# What an Archaeal Initiation Factor Asks of a Three-Helix Binder

## The starting design and how it sits

The target is the beta subunit of archaeal translation initiation factor 2, part of the machinery that brings the initiator tRNA to the ribosome.

Target sequence: MMEYDDLVKRMEKLLPGKGEEKTRFEVPKVKGRIQGKKTMIINLKAIADFLDRDEKLLLKFLLKELGTKAIKESTHYVLTGKFSAQLINEKIDKFVNEFVKCRECKKPDTKMTKHDRINSIKCMACGAKYPIRI

The binder is a 71-residue minibinder made of three helices.

Starting design: GKRERMIKEYERVILLLKRIARKFRSPEIFARYKFLKKQLKKYRNDLKKFKKILMKNMRKALETVDEIKAQ

Folding the sequences together gives this model.
């Protein structure tokens, strides 16, 4: 049975030095289809989990950007209106650039925190912390 | 103190899991990262128990990586 220190060393060996992280942050593309006058999204949770962000927060941002509303059906969302995957991905990229990537170092190793109704980003890579409005 | 130093160490190790999950595109490892974040908050006053939980999840994450590499 491996000891704690051996496990940590093995995990660290899976991660290269400083350079490789910049090529590994690829946000999953939205999956879904247009059905009549509505748009189905089936993987919003997976995208939010990858971004380490609240699914409801990501959804709220997306709906505001698209000017629409949604209902949750089982494990997917149904948006009113026809929206291409390209358009939806563009709005998700906007979310990532504004609220996931650090404003200072641009690395995505960030957390969103809320204190006294103020949302903030804390970067775990460079230590920057700043307020945001979402 | 010693407790706060250990909490910082465990937070660092938990973040390694997040980075590994991204590198290997593994939802399972990412789920372990999220689980361990919650467990550290829950067991801040019982770090011996948390360490056991952490090590179990570290071993399973490494097994998942080995399986991915074997494909």
């Amino acid at each position: 049975m491996m000891e704690y220190d051996d496990l940590v060393k093995r995990m660290e060996k899976l991660l290269p030095g400083k350079g490789e992280e910049k090529t590994r942050f690829e946000v999953p593309k939205v999956k879904g289809r247009i059905q009549g006058k509505k748009t189905m999204i089936i993987n919003l949770k997976a995208i939010a989990d990858f971004l380490d962000r609240d699914e409801k927060l990501l959804l709220k941002f997306l709906l505001k950007e698209l000017g629409t509303k949604a209902i949750k059906e089982s494990t997917h969302y149904v948006l009113t209106g026809k929206f291409s995957a390209q358009l939806i991905n563009e709005k998700i990229d906007k979310f990532v650039n504004e609220f996931v990537k650090c404003r200072e170092c641009k690395k995505p190793d960030t957390k969103m925190t809320k204190h006294d109704r103020i949302n903030s980003i804390k970067c775990m890579a460079c230590g920057a912390k700043y307020p945001i409005r979402i | 103190g010693k407790r706060e130093r250990m909490i910082k160490e465990y937070e660092r190790v938990i973040l390694l899991l997040k980075r590994i999950a991204r590198k290997f595109r593994s939802p399972e490892i990412f789920a372990r990262y999220k689980f361990l974040k919650k467990q550290l908050k829950k067991y801040r006053n019982d770090l011996k128990k948390f360490k056991k939980i952490l090590m179990k999840n570290m071993r399973k994450a490494l097994e998942t990586v080995d399986e991915i590499k074997a494909q």

Both the complexes and the verdicts on binding described here are computed from models; nothing has been measured.

In the starting model, binder helices 1 and 3 grip the target's first helix. Leu16, Leu17 and Ile20 of helix 1 pack on the target's Met11, while Met55, Met58 and Leu62 of helix 3 cover a strip running from Tyr4 to Met11. At the other end, the binder's Phe30 packs on the target's Asp49 and Phe50, and Lys18, Tyr33 and Lys37 gather around the target's Asp52. Arg22 reaches into the groove between Phe25, Phe50 and Asp109. This design is the first baseline.

## Helix 1 between Met11 and Asp52

Do Leu17→Phe + Lys18→Leu leave the binding affinity of the binder intact?

No, predicted affinity increases, and by a large margin. Phe17 still packs on the target's Met11. Leu18 gives up the salt bridge with Asp52 but stays packed against it. Elsewhere, the binder's Arg59 gains a salt bridge with Glu3. A larger nonpolar surface on helix 1 may help, though the two mutations are not separated. Both carry forward into the new baseline.

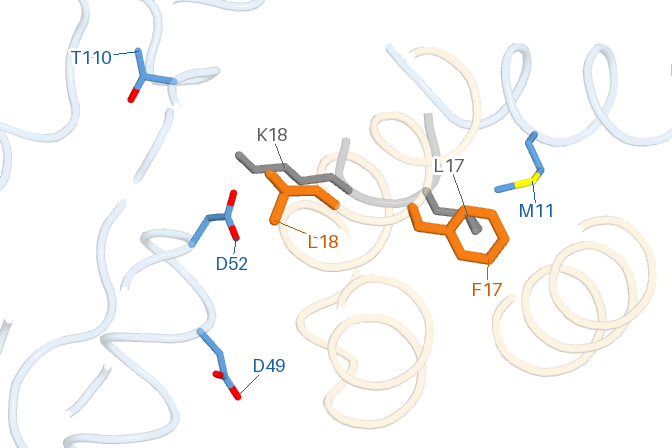
Close-up of Lys18→Leu and Leu17→Phe near the target's Met11, Asp49 and Asp52, with the old side chains gray, the new ones orange and the target's residues blue. The close-ups each come from a single predicted structure, whose polar contacts are dashed; the text follows the consensus of the predictions, so the two can differ.

Say what Leu18→Phe + Arg22→Gln do to the interaction with the target.

They are predicted to loosen it severely. In the baseline, Arg22 packs on Phe25 and Phe50, hydrogen-bonds to the backbone of Phe50 and Pro108, and forms a salt bridge with Asp109. Gln22 keeps only the packing on Phe25. Phe18 loses Asp52 and has just a faint contact with Phe50. Gln carries no charge, so it cannot replace the salt bridge, which probably contributes to the drop. The baseline stands.

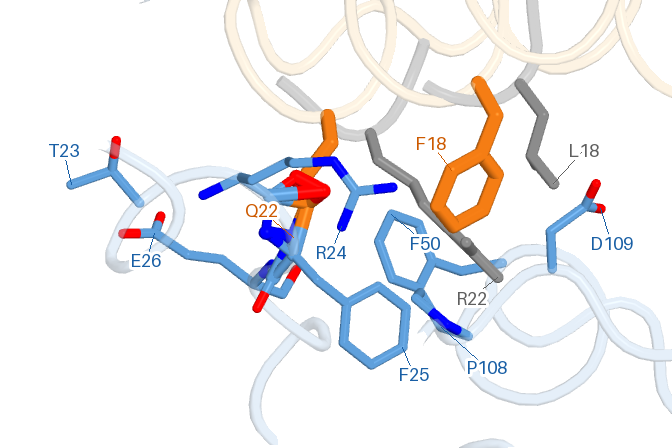
Close-up of Arg22→Gln and Leu18→Phe, with the target's Phe25, Phe50, Pro108 and Asp109 among the residues drawn.

## Helix 3, helix 2 and the groove

Categorise Met55→Trp + Met58→Arg + Arg59→Tyr: affinity-enhancing, affinity-reducing, or affinity-neutral.

Affinity-reducing by prediction, and strongly so. All three sit on helix 3, over the target's first helix. Trp55 loses Tyr4 but keeps Glu3 and Leu7. Arg58 retains Leu7 and Met11 but not Tyr4 or Val8. Tyr59 holds nothing steadily, where Arg59 had a salt bridge with Glu3 and packing on Leu7. A charged side chain at 58 probably suits these nonpolar neighbors less well than Met, but the three effects cannot be told apart. The baseline is unchanged.

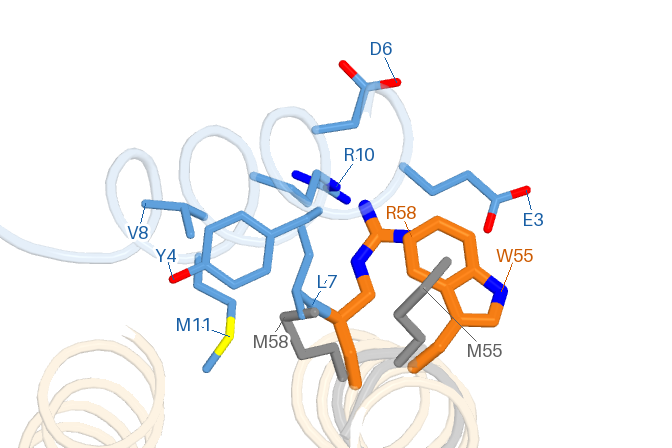
Close-up of Met58→Arg and Met55→Trp, with the target's Glu3, Tyr4, Leu7, Val8 and Met11 among the residues drawn.

Is the effect of Phe30→Tyr + Lys34→Tyr on affinity positive, negative, or null?

Negative, and the predicted loss is large. Yet the local contacts look respectable: Tyr30 packs on Asp49 and Phe50 just as Phe30 does, and Tyr34 exchanges a salt bridge with Asp49 for hydrogen bonds and packing on the same residue. Farther off, Arg22 loses its bond to the Pro108 backbone and Arg25 its packing on Phe50. These modest losses do not really account for so big a fall. Neither mutation is kept.

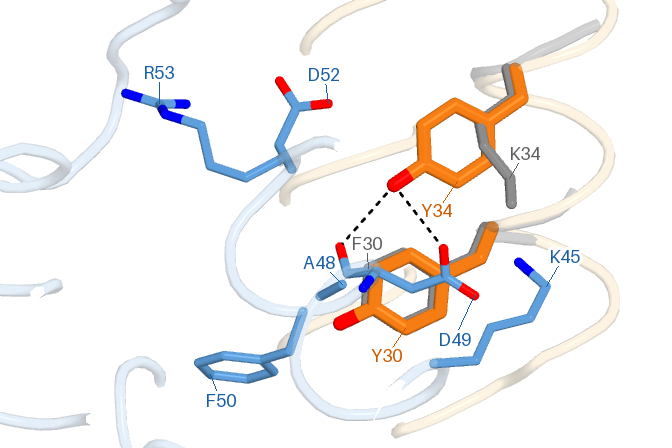
Close-up of Lys34→Tyr and Phe30→Tyr on helix 2, with the target's Lys45, Asp49, Phe50 and Asp52 among the residues drawn.

Predict the outcome of Arg22→His + Met55→Arg on complex formation with the target.

Complex formation is predicted to be strongly disfavoured. His22 keeps no steady contact, so the packing, backbone hydrogen bonds and salt bridge of Arg22 all vanish. Arg55, over on helix 3, still packs on Tyr4 and Leu7 and forms a salt bridge with Glu3. The smaller His probably cannot fill Arg's role in the groove, although the pairing leaves the blame unproven. The baseline remains as it was.

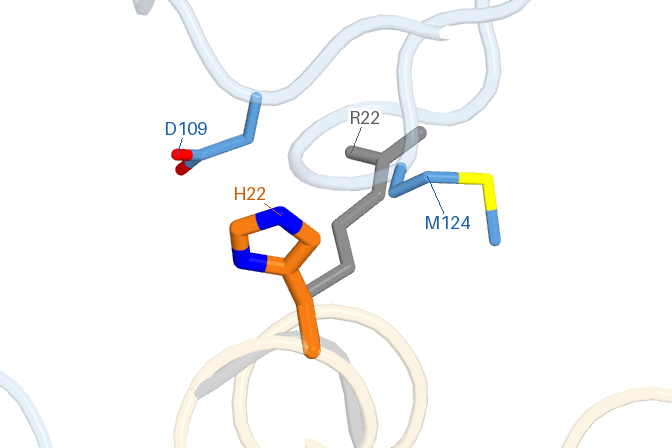
Close-up of Arg22→His, with the old binder laid onto the new pose and the target's Met124 and Asp109 drawn.

## The polar rim and the loop

Does Lys34→Asn leave the binding affinity of the binder intact?

No, affinity is predicted to increase, by a clear step. On helix 2, Lys34 forms a salt bridge with the target's Asp49 but also lies near the target's Lys45, a like charge. Asn34 meets Asp49 through a hydrogen bond instead. Relief from that repulsion may help, but it cannot be the whole story, since Tyr34 removes the same charge in a variant that fails. Asn34 joins the baseline.

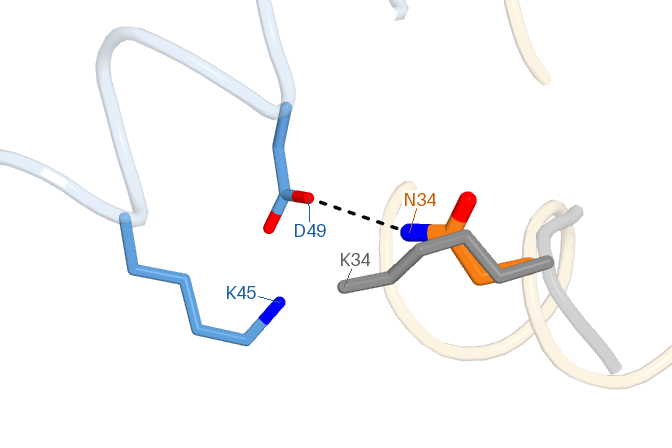
Close-up of Lys34→Asn, with the target's Lys45 and Asp49 drawn.

Say what Phe17→Glu + Tyr33→Lys do to the interaction with the target.

Nothing notable; the interaction is predicted to hold. Glu17 makes only slight contact with Met11, where Phe17 packs firmly. On helix 2, Lys33 replaces Tyr33's hydrogen bond and packing at Asp52 with a salt bridge. The binder's Glu11 also gains a salt bridge with the target's Lys111. The opposite charges of Lys33 and Asp52 may offset some of what is lost at 17. With no gain, the baseline keeps Phe17 and Tyr33.

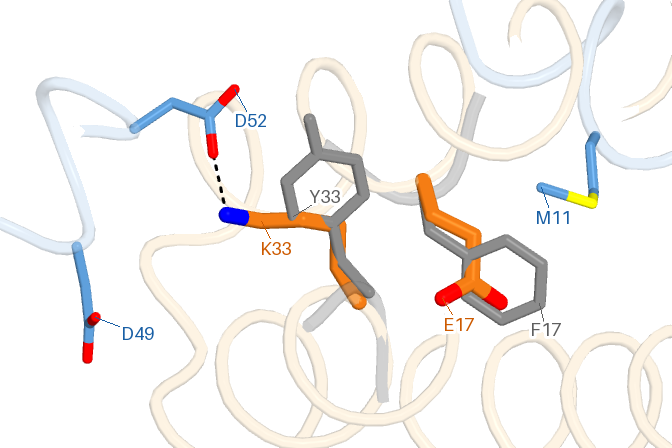
Close-up of Tyr33→Lys and Phe17→Glu, with the target's Met11, Asp49 and Asp52 drawn.

Categorise Arg25→Phe: affinity-enhancing, affinity-reducing, or affinity-neutral.

Affinity-neutral, as far as the prediction goes. Arg25 sits in the loop after helix 1, bonded to the target's Glu26 by a salt bridge and a backbone hydrogen bond while packing on Phe50. Phe25 gives up both polar links and keeps the packing. Contact between two aromatic rings may make up for the missing charge. Arg25 stays in the baseline.

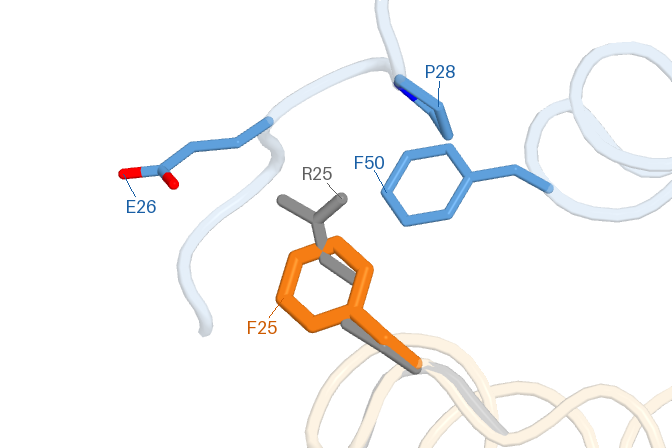
Close-up of Arg25→Phe in the loop, with the target's Glu26, Pro28 and Phe50 drawn.

## Along the face of helix 1

Is the effect of Leu16→Ile on affinity positive, negative, or null?

Null, according to the prediction. Ile16 keeps Leu16's packing on the target's Met11 and Glu12 and adds Leu15. Nearby, Ile20 loses Leu15 and Phe24 loses Leu14. The two side chains match in size and polarity, which fits the flat result. Leu16 remains in the baseline.

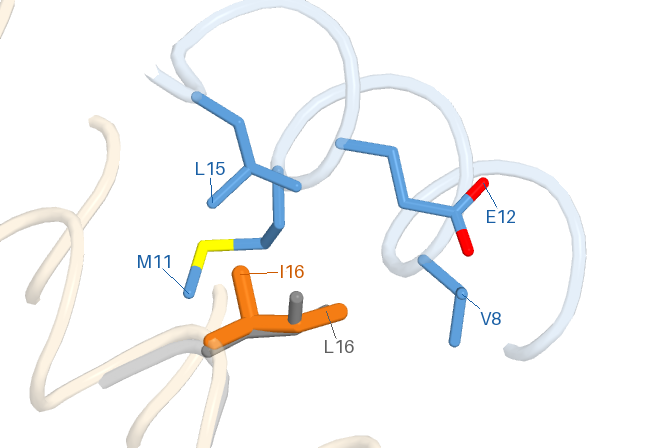
Close-up of Leu16→Ile on helix 1, with the target's Val8, Met11, Glu12 and Leu15 drawn.

Predict the outcome of Arg22→Phe on complex formation with the target.

Complex formation is predicted to be heavily disfavoured. This time position 22 changes alone. Arg22 packs on Phe50 and hydrogen-bonds to its backbone; Phe22 finds no steady partner. Leu18 also loses Asp52, and Phe30 loses Asp49. A nonpolar ring cannot supply the hydrogen bond, a likely part of the cost. The baseline retains Arg22.

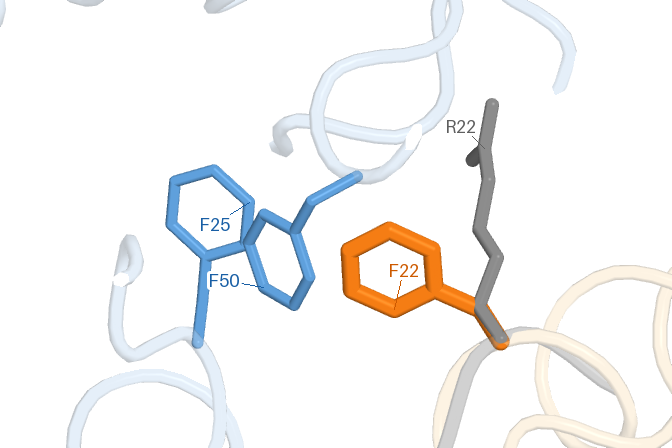
Close-up of Arg22→Phe, with the old binder laid onto the new pose and the target's Phe25 and Phe50 drawn.

Does Arg19→Met leave the binding affinity of the binder intact?

No, affinity is predicted to drop, and drop far. The contacts give little warning: Met19 packs on the target's Leu15 just as Arg19 does, and Arg22 even gains a salt bridge with Asp109. Nothing in them explains the size of the loss. Arg19 is retained.

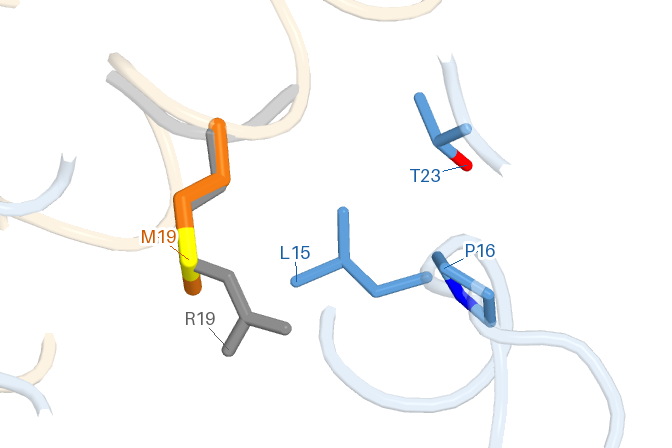
Close-up of Arg19→Met, with the target's Leu15, Pro16 and Thr23 drawn.

Say what Phe24→Ile + Phe30→Leu do to the interaction with the target.

Nothing notable; the model expects it to hold. Ile24, at the end of helix 1, loses its packing on Leu14. Leu30, on helix 2, still packs on Asp49 and Phe50. Asn34 loses its bond to Asp49, while Arg22 gains bonds to the backbone of Leu51 and Pro108. Leu is nonpolar like Phe, which may be why it serves at 30. The baseline does not change.

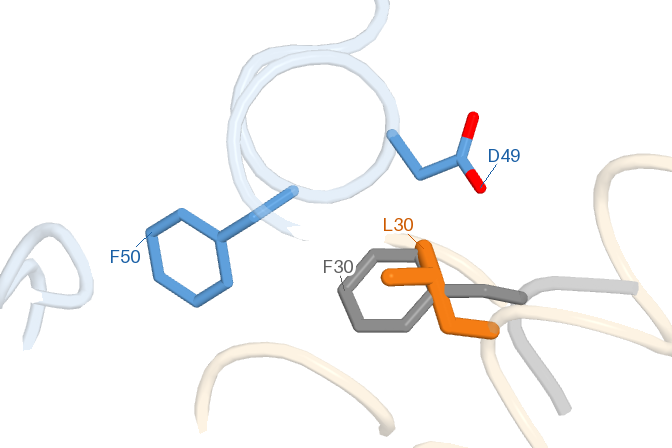
Close-up of Phe30→Leu on helix 2, with the target's Asp49 and Phe50 drawn.

## Both ends of the helical grip

Categorise Arg19→Tyr + Arg25→Tyr + Leu62→Phe: affinity-enhancing, affinity-reducing, or affinity-neutral.

Affinity-enhancing, with a clear predicted gain. Tyr19 keeps the packing on Leu15. Tyr25 trades the salt bridge with Glu26 for packing on Pro28, keeping its backbone hydrogen bond and Phe50. On helix 3, Phe62 extends Leu62's reach from Arg10 and Met11 to Leu7 and Leu14 as well. More aromatic surface may be the common thread, but no single mutation can claim the gain. All three enter the baseline.

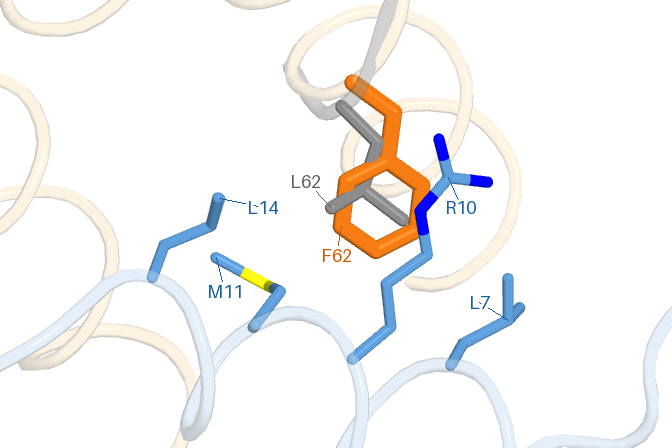
Close-up of Leu62→Phe on helix 3, with the target's Leu7, Arg10, Met11 and Leu14 drawn.

Is the effect of Glu9→Tyr + Arg12→Lys on affinity positive, negative, or null?

Null, by prediction. Tyr9 keeps Glu9's hydrogen bond to the target's Tyr4 and adds packing on it. Lys12 loses Arg12's salt bridge with Glu12 and finds no steady replacement. The added aromatic contact may balance the lost charge pair. The baseline keeps Glu9 and Arg12.

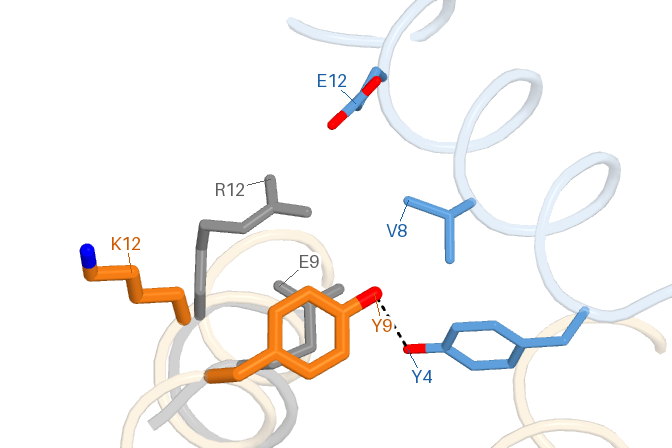
Close-up of Glu9→Tyr and Arg12→Lys, with the target's Tyr4, Val8 and Glu12 drawn.

Predict the outcome of Ile20→Val + Lys37→His on complex formation with the target.

Complex formation is predicted to be disfavoured, by a plain margin. Val20 still packs on Leu14 and Leu15 but loses Met11. On helix 2, His37 gives up Lys37's salt bridge with Asp52 and only brushes Lys111. Val is smaller than Ile, which may explain its shorter reach; how the loss divides between the two sites is unknown. Both mutations are dropped.

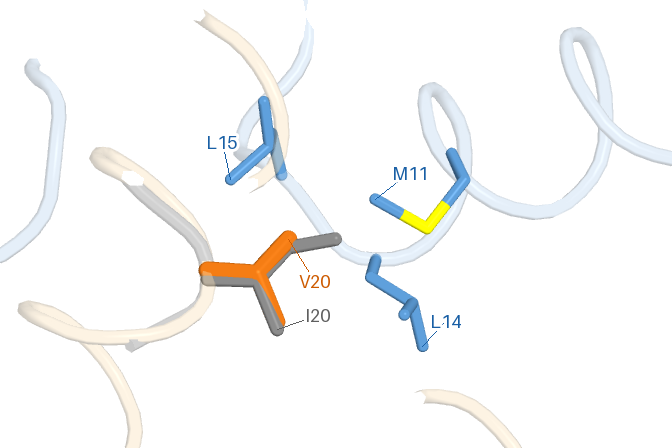
Close-up of Ile20→Val, with the target's Met11, Leu14 and Leu15 drawn.

Do Glu9→Leu + Met55→Lys leave the binding affinity of the binder intact?

Yes, predicted affinity is intact. Leu9 loses the hydrogen bond to Tyr4, and Arg12 loses its salt bridge with Glu12. Lys55 packs on Tyr4 and Leu7 as Met55 does, and Leu54 adds packing on Tyr4. Lys has a long, partly nonpolar side chain, which may let it stand in for Met here. The baseline is still the same.

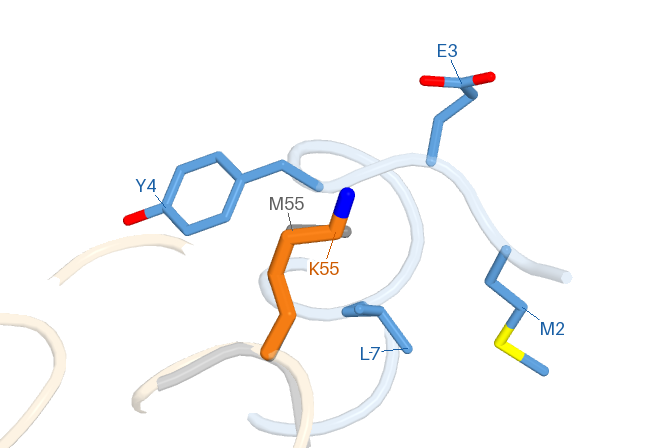
Close-up of Met55→Lys on helix 3, with the target's Met2, Glu3, Tyr4 and Leu7 drawn.

## Back to the center

Say what Phe17→Asp does to the interaction with the target.

It is predicted to loosen the interaction greatly. Asp17 loses Met11 altogether, and Tyr10, Val13 and Leu16 each lose a contact too. A short, charged side chain is a poor partner for nonpolar Met11. Still, charge alone need not be fatal, since Glu17 holds level alongside Lys33 in an earlier baseline. Phe17 stays.

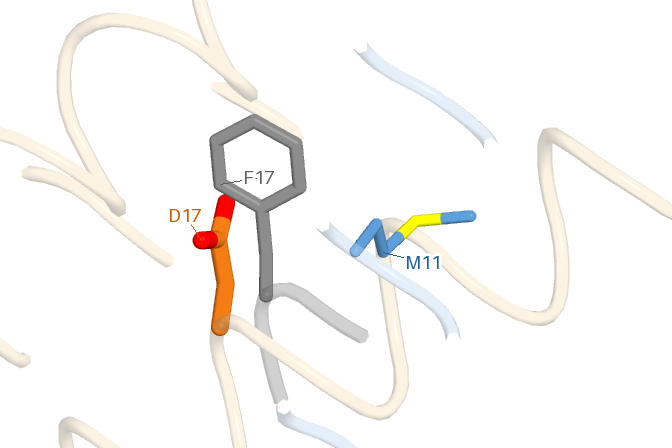
Close-up of Phe17→Asp on helix 1, with the target's Met11 drawn.

Categorise Leu54→Phe + Phe62→Glu: affinity-enhancing, affinity-reducing, or affinity-neutral.

Affinity-reducing, to a plain degree, in the prediction. Phe54 gains packing on Leu7. Glu62 wins a salt bridge with Arg10 but loses Leu7 and Met11. Glu9, Arg12 and Lys23 also lose polar contacts. One new charge pair probably does not repay the lost nonpolar packing, though the mutations come together. The baseline survives.

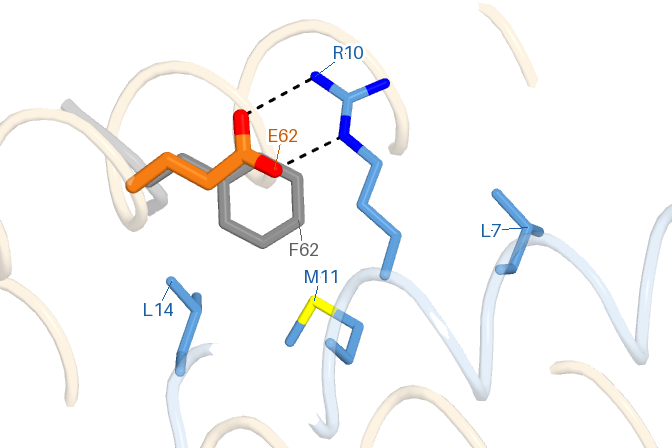
Close-up of Phe62→Glu, with the target's Leu7, Arg10, Met11 and Leu14 drawn.

Is the effect of Phe17→Val + Tyr19→Leu + Ile20→Asn on affinity positive, negative, or null?

Negative, with a plain predicted loss. Val17 still packs on Met11, and Leu19 on Leu15. Asn20 keeps Leu14 and hydrogen-bonds to the backbone of Met11, but loses its packing on Met11 and Leu15. A polar side chain in this nonpolar spot is a likely contributor, not a proven one. The baseline is unaltered.

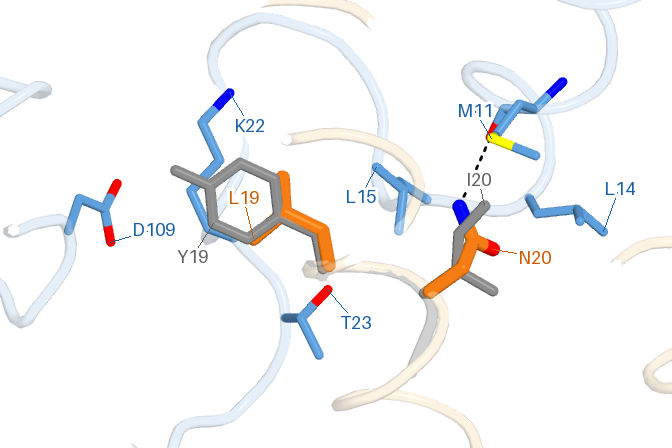
Close-up of Ile20→Asn and Tyr19→Leu, with the target's Met11, Leu14 and Leu15 among the residues drawn.

## The complete complex

The best design overall is the baseline that contains Phe17, Leu18, Tyr19, Tyr25, Asn34 and Phe62. It is predicted to bind far better than the starting design.

Final design: GKRERMIKEYERVILLFLYIARKFYSPEIFARYNFLKKQLKKYRNDLKKFKKILMKNMRKAFETVDEIKAQ

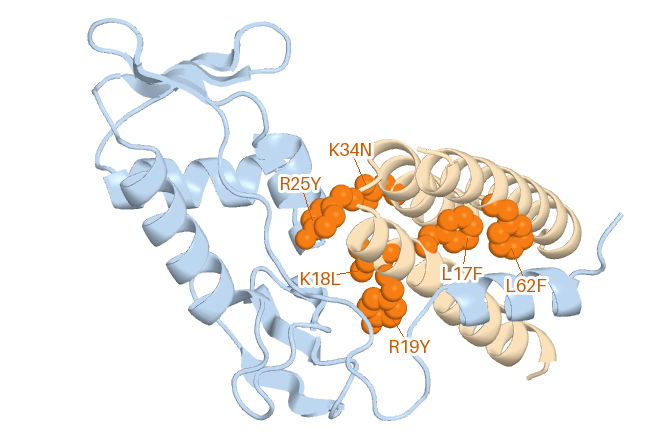
The whole final complex, with the target pale blue, the binder pale orange and the side chains that differ from the start shown as orange spheres.

## What this target wants from a binder

The predictions favor a nonpolar seam against the target's first helix. On helix 1, that means Phe at 17 and Ile at 20, facing Met11, Leu14 and Leu15. On helix 3, it means Met at 58 and Phe at 62. Variants that put Asn at 20, Arg at 58 or Glu at 62 all lose, though always with other mutations present. Asp at 17 loses on its own.

Arg22 is the clearest polar requirement. Gln, His and Phe all accompany large predicted losses, and Phe does so alone. Around Asp49 and Asp52, Asn34 is favored on its own evidence, Tyr33 can apparently give way to Lys, and Lys37 is worth keeping, with some doubt.

Other sites are more forgiving. Position 16 accepts Ile, 25 accepts Phe, and 9, 12, 24, 30 and 55 each tolerate a change in at least one paired variant. Position 19 calls for caution: Met alone costs a great deal for no visible reason, while Tyr belongs to a winning trio. The broad advice is to keep the seam nonpolar, keep Arg22, and not to trust a tidy list of contacts as proof of good binding.